This site on endonuclease MutS2 posed a mixed chemical problem. An exposed strand edge offered backbone hydrogen bonds, while the neighboring helix set oily side chains beside charged lysines, and one small binder had to suit both. Nothing here was measured: the structures and the effects on binding all came from computer prediction.

Target sequence: MKVEIDIHGLTEQMAIKTLEKFIVSCDKSISEIVVIHGYHGGNALKDMVRNPNKLRSKKIRKRKLSLNQGETILQLY

Starting minibinder: QSLKDVLKVLDEMVKQGFMSKKMAKALIEMGEEGNVNVTFKDKKGKISLYISIDPNNRIRLEIKKKDKSFKTYKSADEAIDGAKEWAKDLQ

Backbone model:
Amino acid sequence: MKVEIDIHGLTEQMAIKTLEKFIVSCDKSISEIVVIHGYHGGNALKDMVRNPNKLRSKKIRKRKLSLNQGETILQLY
Amino acid sequence: QSLKDVLKVLDEMVKQGFMSKKMAKALIEMGEEGNVNVTFKDKKGKISLYISIDPNNRIRLEIKKKDKSFKTYKSADEAIDGAKEWAKDLQ
């Protein structure tokens, strides 16, 4: 199953907290998370989602780029 | 008031297999801190379940089938009936 979560408009600190809680709550049936972060208001959320030093999780297998610049795909174990 | 209604709708979603109990609890906790906007899609992308929970614990369940517009449910009972109807399409 693929799940999308929209974090646009959150502060970076709140977005990290939200994503960490959401990722922990995914069971094995959820193989990918599409994170909708946007790009018009800047790149801070995009850079955070793609940075393993800012968004840390043992459940993230891969951080895939999307053709949609406002999205990043997290593949989960 | 919407917390009891949110719980009823999310409990039905768990019963129908749209999400786990752990995920339902997380959505409630996230909704207490701000708007929650999450979309669950089947493997083929034919059915999308959009869930929006705002800080007033109002739940908006919008279901997209193929390329149709979303249906917004005004009450917990309507949202539960909608979830049951959509669960038939997942089976």
């Amino acid at each position: 199953m693929k799940v999308e979560i929209d974090i646009h408009g959150l502060t970076e600190q709140m977005a990290i907290k939200t994503l960490e809680k959401f990722i922990v709550s995914c069971d094995k049936s959820i193989s990918e998370i599409v994170v909708i972060h946007g790009y018009h208001g800047g790149n801070a959320l995009k850079d955070m989602v793609r940075n393993p030093n800012k968004l840390r999780s043992k459940k993230i297998r891969k951080r895939k780029l999307s053709l949609n610049q406002g999205e990043t795909i997290l593949q989960l174990y | 008031q919407s917390l009891k209604d949110v719980l009823k709708v999310l409990d039905e979603m768990v019963k129908q297999g749209f999400m786990s109990k752990k995920m339902a609890k997380a959505l409630i906790e996230m909704g207490e801190e701000g708007n929650v906007n999450v979309t669950f899609k089947d493997k083929k992308g034919k059915i999308s379940l959009y869930i929006s929970i705002d800080p007033n614990n109002r739940i908006r369940l919008e279901i997209k089938k193929k390329d149709k517009s979303f249906k917004t449910y005004k009450s917990a009972d309507e949202a539960i009936d909608g979830a049951k109807e959509w669960a038939k399409d997942l089976q």

The binder's first strand, N37 to K41, paired with the target backbone at D6, E4 and K2, while V38 and F40 rested on the target's I5, F22, V3 and M1. From the binder's second helix, M23 and M30 flanked target F22, and E29 and E33 formed salt bridges with target K21 and K17. Each step below applied swaps to the best design so far.

## Step 1: M23, E29 and T39

With M23->K + E29->K + T39->I in place, the binder was predicted to fall far short of the starting design. No reliable bound arrangement emerged. Binder M23 had lain against target F22, S25 and C26, an awkward place for a charge, and reversing E29 turned attraction to target K21 into likely repulsion. T39 had bonded to target E4 through its backbone, which isoleucine could also do, so the lysines were the likelier culprits.

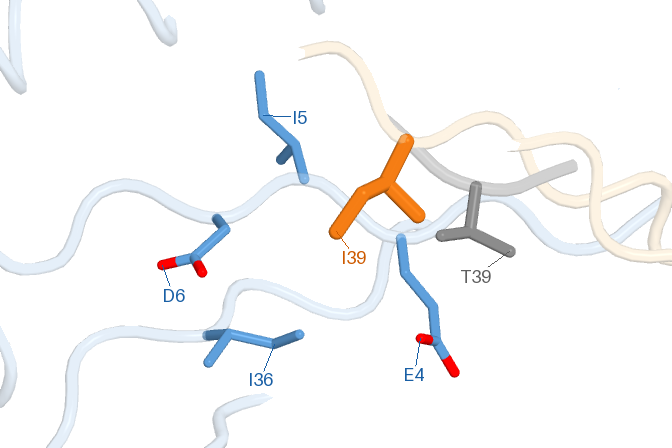
T39->I overlaid on the earlier pose near target E4, I5 and D6, with the old side chain gray, the new one orange and target residues blue. Only one of the repeated predictions is pictured each time, with dashes for its possible hydrogen bonds; the text counts only contacts that most of the models share.

## Step 2: S20 and A26

The predicted effect of S20->F + A26->L on affinity was severely detrimental. Binder S20, in a loop, had grazed target S25 and D27, and A26, on the second helix, had grazed target K21 and S25. After both were enlarged, the complex had no dependable geometry. A light contact need not mean spare room, and these small residues may have allowed a close approach.

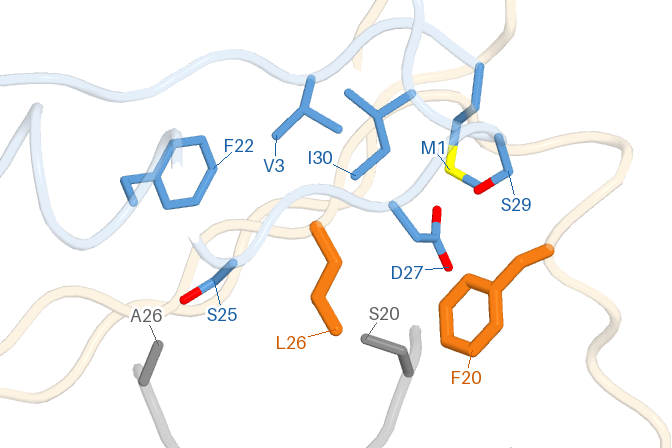
S20->F + A26->L overlaid on the earlier pose near target F22, S25 and D27.

## Step 3: M23 and E29

Once M23->F + E29->T was introduced, the modelled interaction weakened sharply, and the binder's placement became uncertain. Phenylalanine kept position 23 hydrophobic, but a rigid ring may not have fitted where flexible methionine met target F22 and C26. Threonine, short and neutral, could not replace the salt bridge to target K21. Either swap could have been responsible.

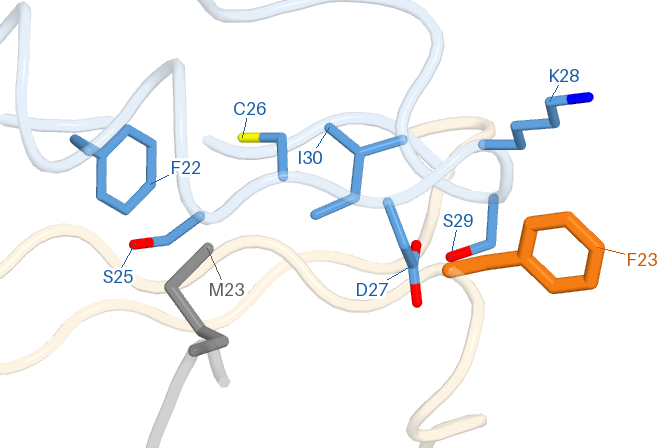
M23->F overlaid on the earlier pose near target F22, S25 and C26.

## Step 4: E33 and V38

Carrying E33->T + V38->R, the binder appeared in the prediction to underperform the start badly. It found no convincing way to dock. Binder V38 had nestled against target I5 and F22, where a long, charged arginine would probably be costly to bury. Threonine also removed the charge that had paired with target K17.

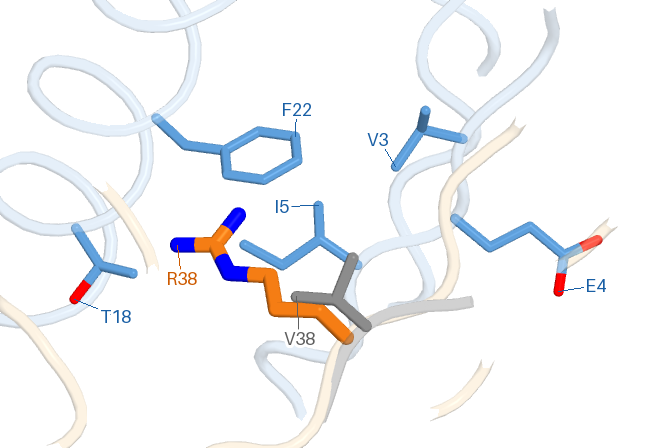
V38->R overlaid on the earlier pose near target I5, T18 and F22.

## Step 5: L27, E29 and E33

For L27->P + E29->K + E33->K, the expected effect on affinity was strongly detrimental. The model could not place this variant with confidence. Both binder glutamates had faced lysines, target K21 and K17, so both reversals invited repulsion. L27 had only brushed target F22, but proline lacks a backbone NH and may have kinked the helix.

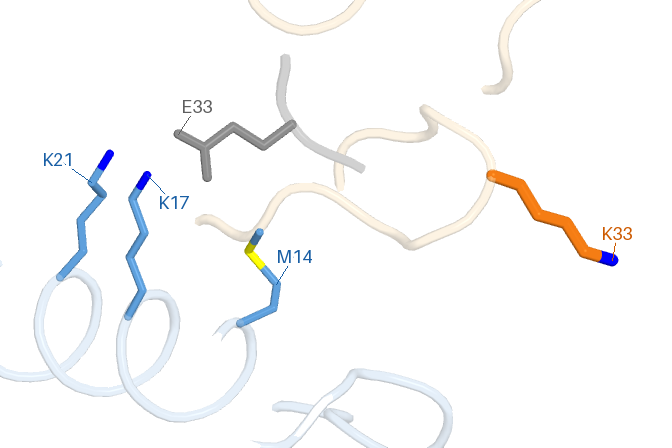
E33->K overlaid on the earlier pose near target M14, K17 and K21.

## Step 6: K41, I59 and G82

After K41->L + I59->M + G82->A, the predicted interaction persisted essentially unaltered, and the starting design was retained. At the end of the binder's first strand, leucine gave up the salt bridge to target E4 but lay against K2 and E4 and kept the backbone bond to K2. Packing on their carbon chains may have offset the lost charge pair. Positions 59 and 82 had no lasting target contact in either form.

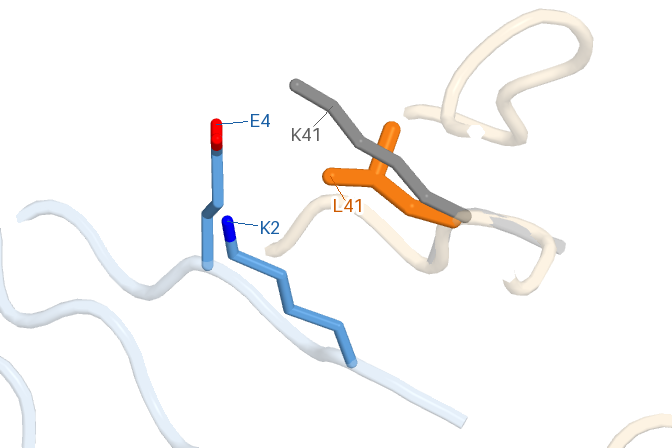
K41->L beside target K2 and E4.

## Step 7: E33

With E33->Q in place, the binder was predicted to roughly match the best design so far, and the swap was not kept. The salt bridge to target K17 gave way to glancing contacts with M14 and K17. This isolated swap suggested that the bridge contributed little, as often happens when water competes for both charges.

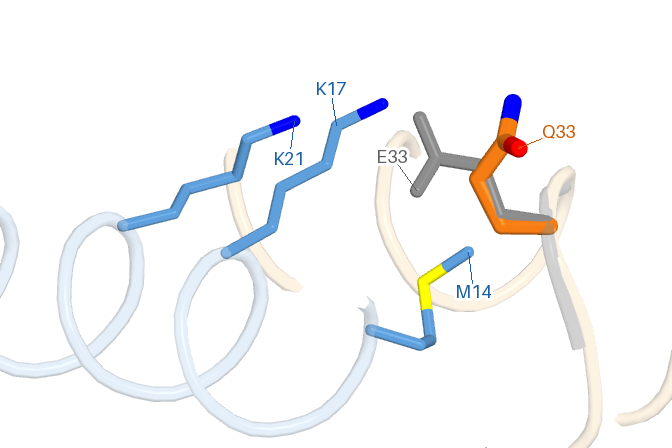
E33->Q beside target M14, K17 and K21.

## Step 8: N37 and F40

Little effect on affinity was expected from N37->H + F40->Y, so neither was carried forward. Binder H37 kept the backbone bond to target D6, and Y40 covered target M1 and V3 as phenylalanine had. Strand pairing uses main-chain atoms and tyrosine preserves the ring, which probably explained the tolerance.

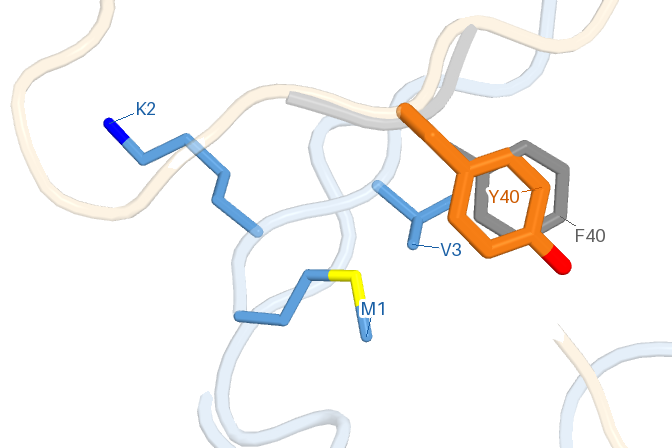
F40->Y beside target M1, K2 and V3.

## Step 9: S20 and A26

When S20->H + A26->K was introduced, the computed interaction became far weaker. The light contacts around target S25 gave way to a poorly defined complex, and the new lysine would have sat near target K21. Hydrophobic and polar enlargements of this pair had now fared alike, pointing to crowding at one position or both.

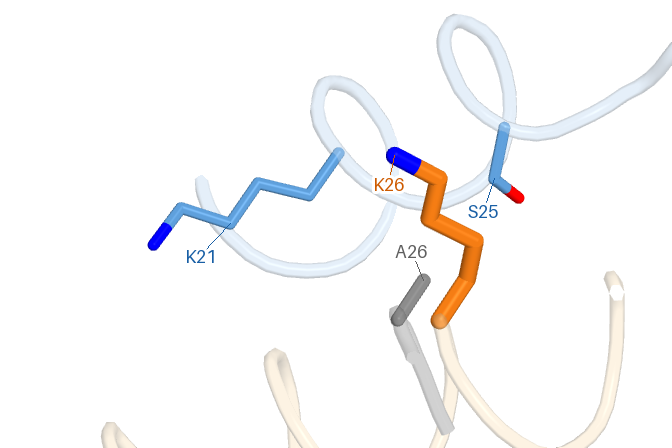
A26->K beside target K21 and S25.

## Step 10: F18 and L27

The binder with F18->L + L27->E was predicted to bind much less well than the start, and it lacked a trustworthy pose. Binder F18, in a loop, had just reached target M1, and L27 had just reached target F22. Such slight contacts did not explain so large a loss. Glutamate may have brought charge into a greasy region or unsettled the binder's own fold.

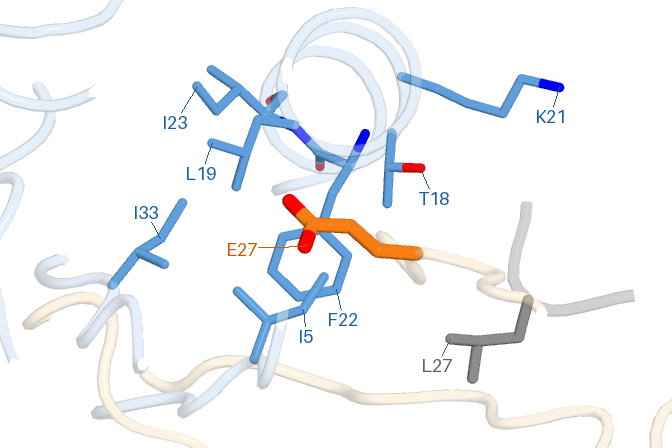
L27->E overlaid on the earlier pose near target I5, T18 and F22.

## Step 11: A26, M30 and E33

The modelled effect of A26->E + M30->Q + E33->A on affinity was heavily detrimental, with no clear docking position. Binder M30 had covered target T18 and F22, a surface less suited to a polar amide, and glutamate added bulk at position 26 near target S25. Given step 7, these seemed likelier causes than losing the bridge to target K17.

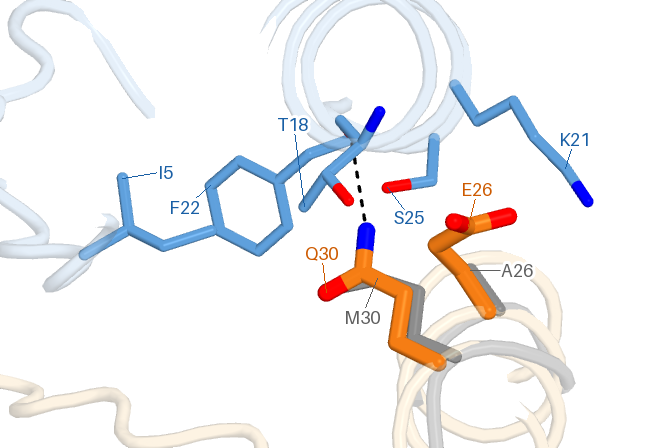
M30->Q + A26->E beside target T18, K21, F22 and S25.

## Step 12: L7 and M30

Once L7->E + M30->I was introduced, the predicted interaction strengthened, and this became the best design so far. Binder I30 kept methionine's contacts with target T18 and F22 and added K21, while binder L27 settled more firmly onto F22. A compact, branched hydrophobe may have let the helices fit more closely. Position 7, on the first helix, made no steady target contact, although an indirect contribution remained possible.

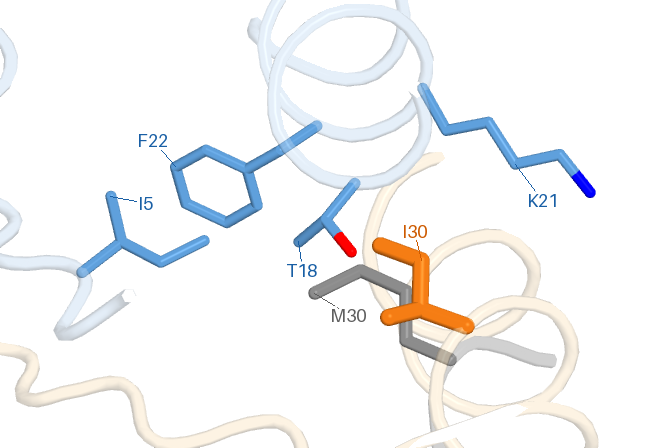
M30->I beside target T18, K21 and F22.

## Step 13: F18 and G34

With F18->V + G34->I added, the binder was predicted to outbind the best design so far, and both swaps were kept. Binder G34, in the loop after the second helix, had offered no side chain. Isoleucine there reached target L10, M14 and T18, extending the hydrophobic interface. That was the likelier source of the gain, since V18 merely skimmed target M1 as before. Binder K22 also came close to the like-charged target K59.

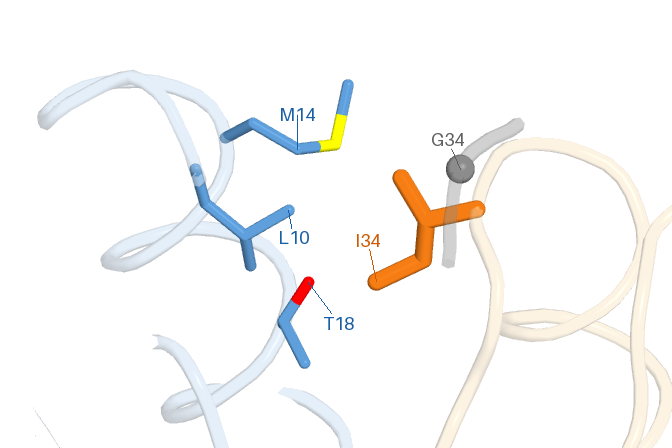
G34->I beside target L10, M14 and T18.

## Step 14: V18

The predicted effect of V18->E on affinity was very detrimental. Binder position 18 lost its faint contact with target M1, binder M23 lost its packing on target I30, and binder K22 moved away from target K59. The small direct contact could hardly account for this. Perhaps a hydrophobic residue here, whether phenylalanine or valine, helped position the second helix.

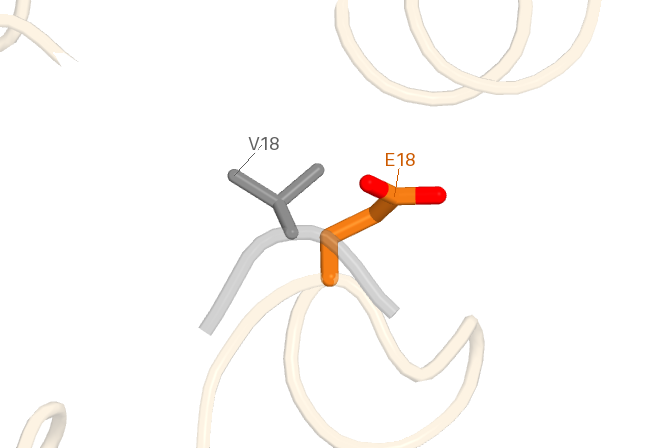
V18->E, with no target residue close enough to be drawn.

## Step 15: K22

Following K22->E, the modelled interaction stayed about as strong, and lysine was retained. Binder K22 had lain against target V24 and S25 and hydrogen-bonded to the V24 backbone, whereas glutamate only grazed S25. Relief from repulsion by target K59 may have balanced those losses.

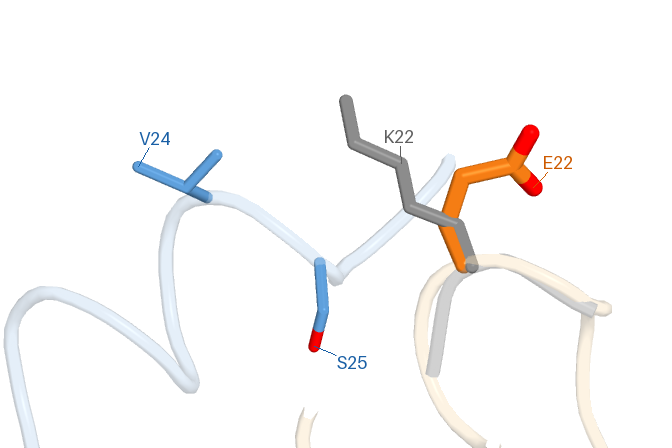
K22->E beside target V24 and S25.

## Step 16: K68

With K68->G in place, the binder appeared in the model to outbind the best design so far, which it replaced. Position 68, on the binder's fourth strand, had no steady target contact before or after, so the contacts did not explain the gain.

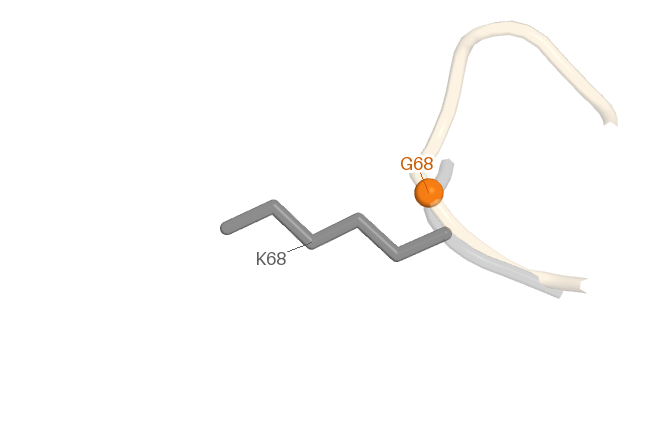
K68->G, with no target residue near enough to be shown.

## Step 17: K41, K43 and W86

The expected effect of K41->L + K43->E + W86->F on affinity was beneficial, and all three were carried forward. In the loop after the binder's first strand, K43 had hardly reached target M1. E43 lay against M1 and hydrogen-bonded to its backbone and to target S31, while its own backbone bonded to target K2. A carboxylate can accept hydrogen bonds that lysine cannot.

Binder L41 again traded the salt bridge for packing on target K2 and E4, and F86 stayed off the interface. Elsewhere, binder T39 gained packing on target E4, and binder M23 lost it on target S25 and I30. Since K41->L had been part of a neutral step, E43 was the most plausible contributor, though it was not tested alone.

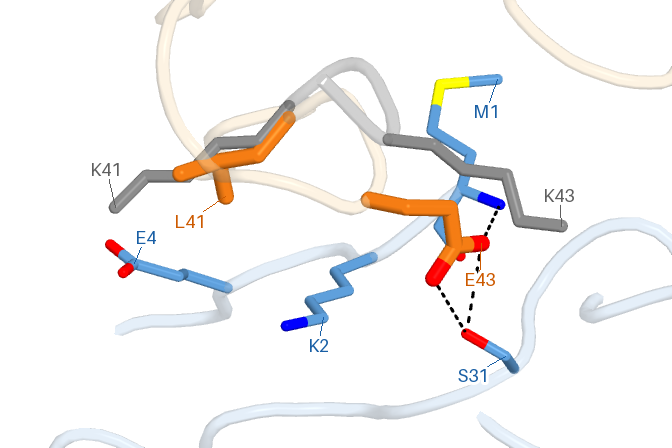
K41->L + K43->E beside target M1, K2, E4 and S31.

## Step 18: I30 and E43

Once I30->M + E43->K was introduced, the predicted interaction weakened, and both reversions were discarded. Binder position 30 shifted from target T18 and K21 to K21 and F22, while K43 lost the hydrogen bonds and only brushed target M1. Binder M23 regained contact with target I30 and binder K22 left target K59, evidently without compensating. The result supported the isoleucine and glutamate together but did not rank them.

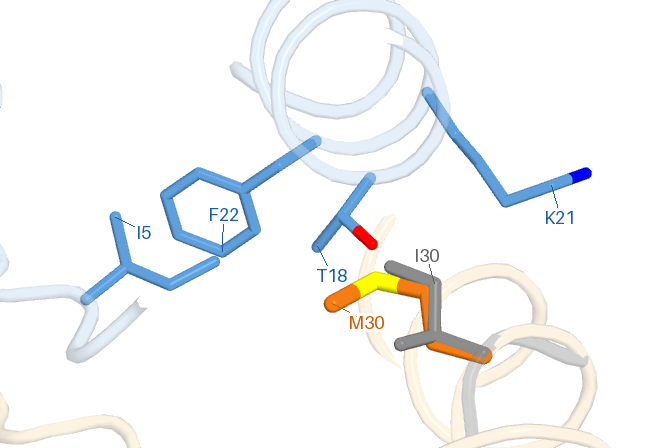
I30->M beside target T18, K21 and F22.

## What this target wants

The best design overall came from step 17, with a confidently modelled interface and far better predicted binding than the start. It carried L7->E + F18->V + M30->I + G34->I + K41->L + K43->E + K68->G + W86->F.

Final sequence: QSLKDVEKVLDEMVKQGVMSKKMAKALIEIGEEINVNVTFLDEKGKISLYISIDPNNRIRLEIKKKDGSFKTYKSADEAIDGAKEFAKDLQ

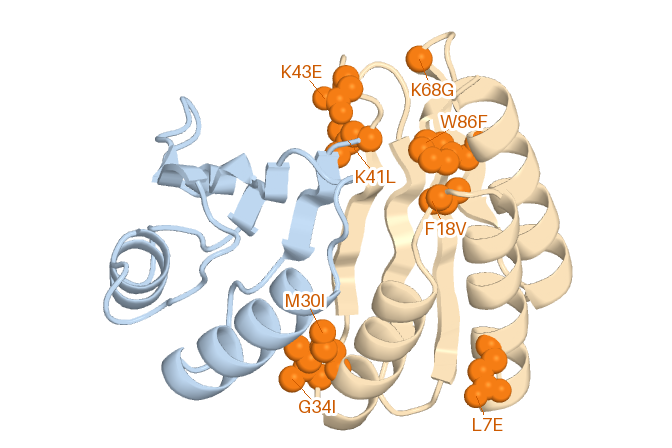
The whole final complex, with the target pale blue, the binder pale orange and side chains that differ from the start as orange spheres.

The predictions favored a binder strand at positions 37 to 41 pairing with target D6, E4 and K2. That strand suited a small hydrophobe at 38 against target I5 and F22, an aromatic at 40 over target M1 and V3, and a glutamate just beyond it at 43, bonding to target M1 and S31. Along the target's helix, they favored binder M23 and L27 on F22, with isoleucines at 30 and 34 extending the cover across T18 to M14 and L10. Binder E29 stayed paired with target K21 in every retained design, whereas the charges at binder positions 22, 33 and 41 looked negotiable.

The clearest thing to avoid was glutamate at binder position 18. With less certainty, because the swaps came in groups, the predictions also disfavored enlarging binder S20 and A26, putting charged or polar side chains at 23, 27, 30 or 38, placing proline in the second helix, and pointing lysines at the target's K17 and K21.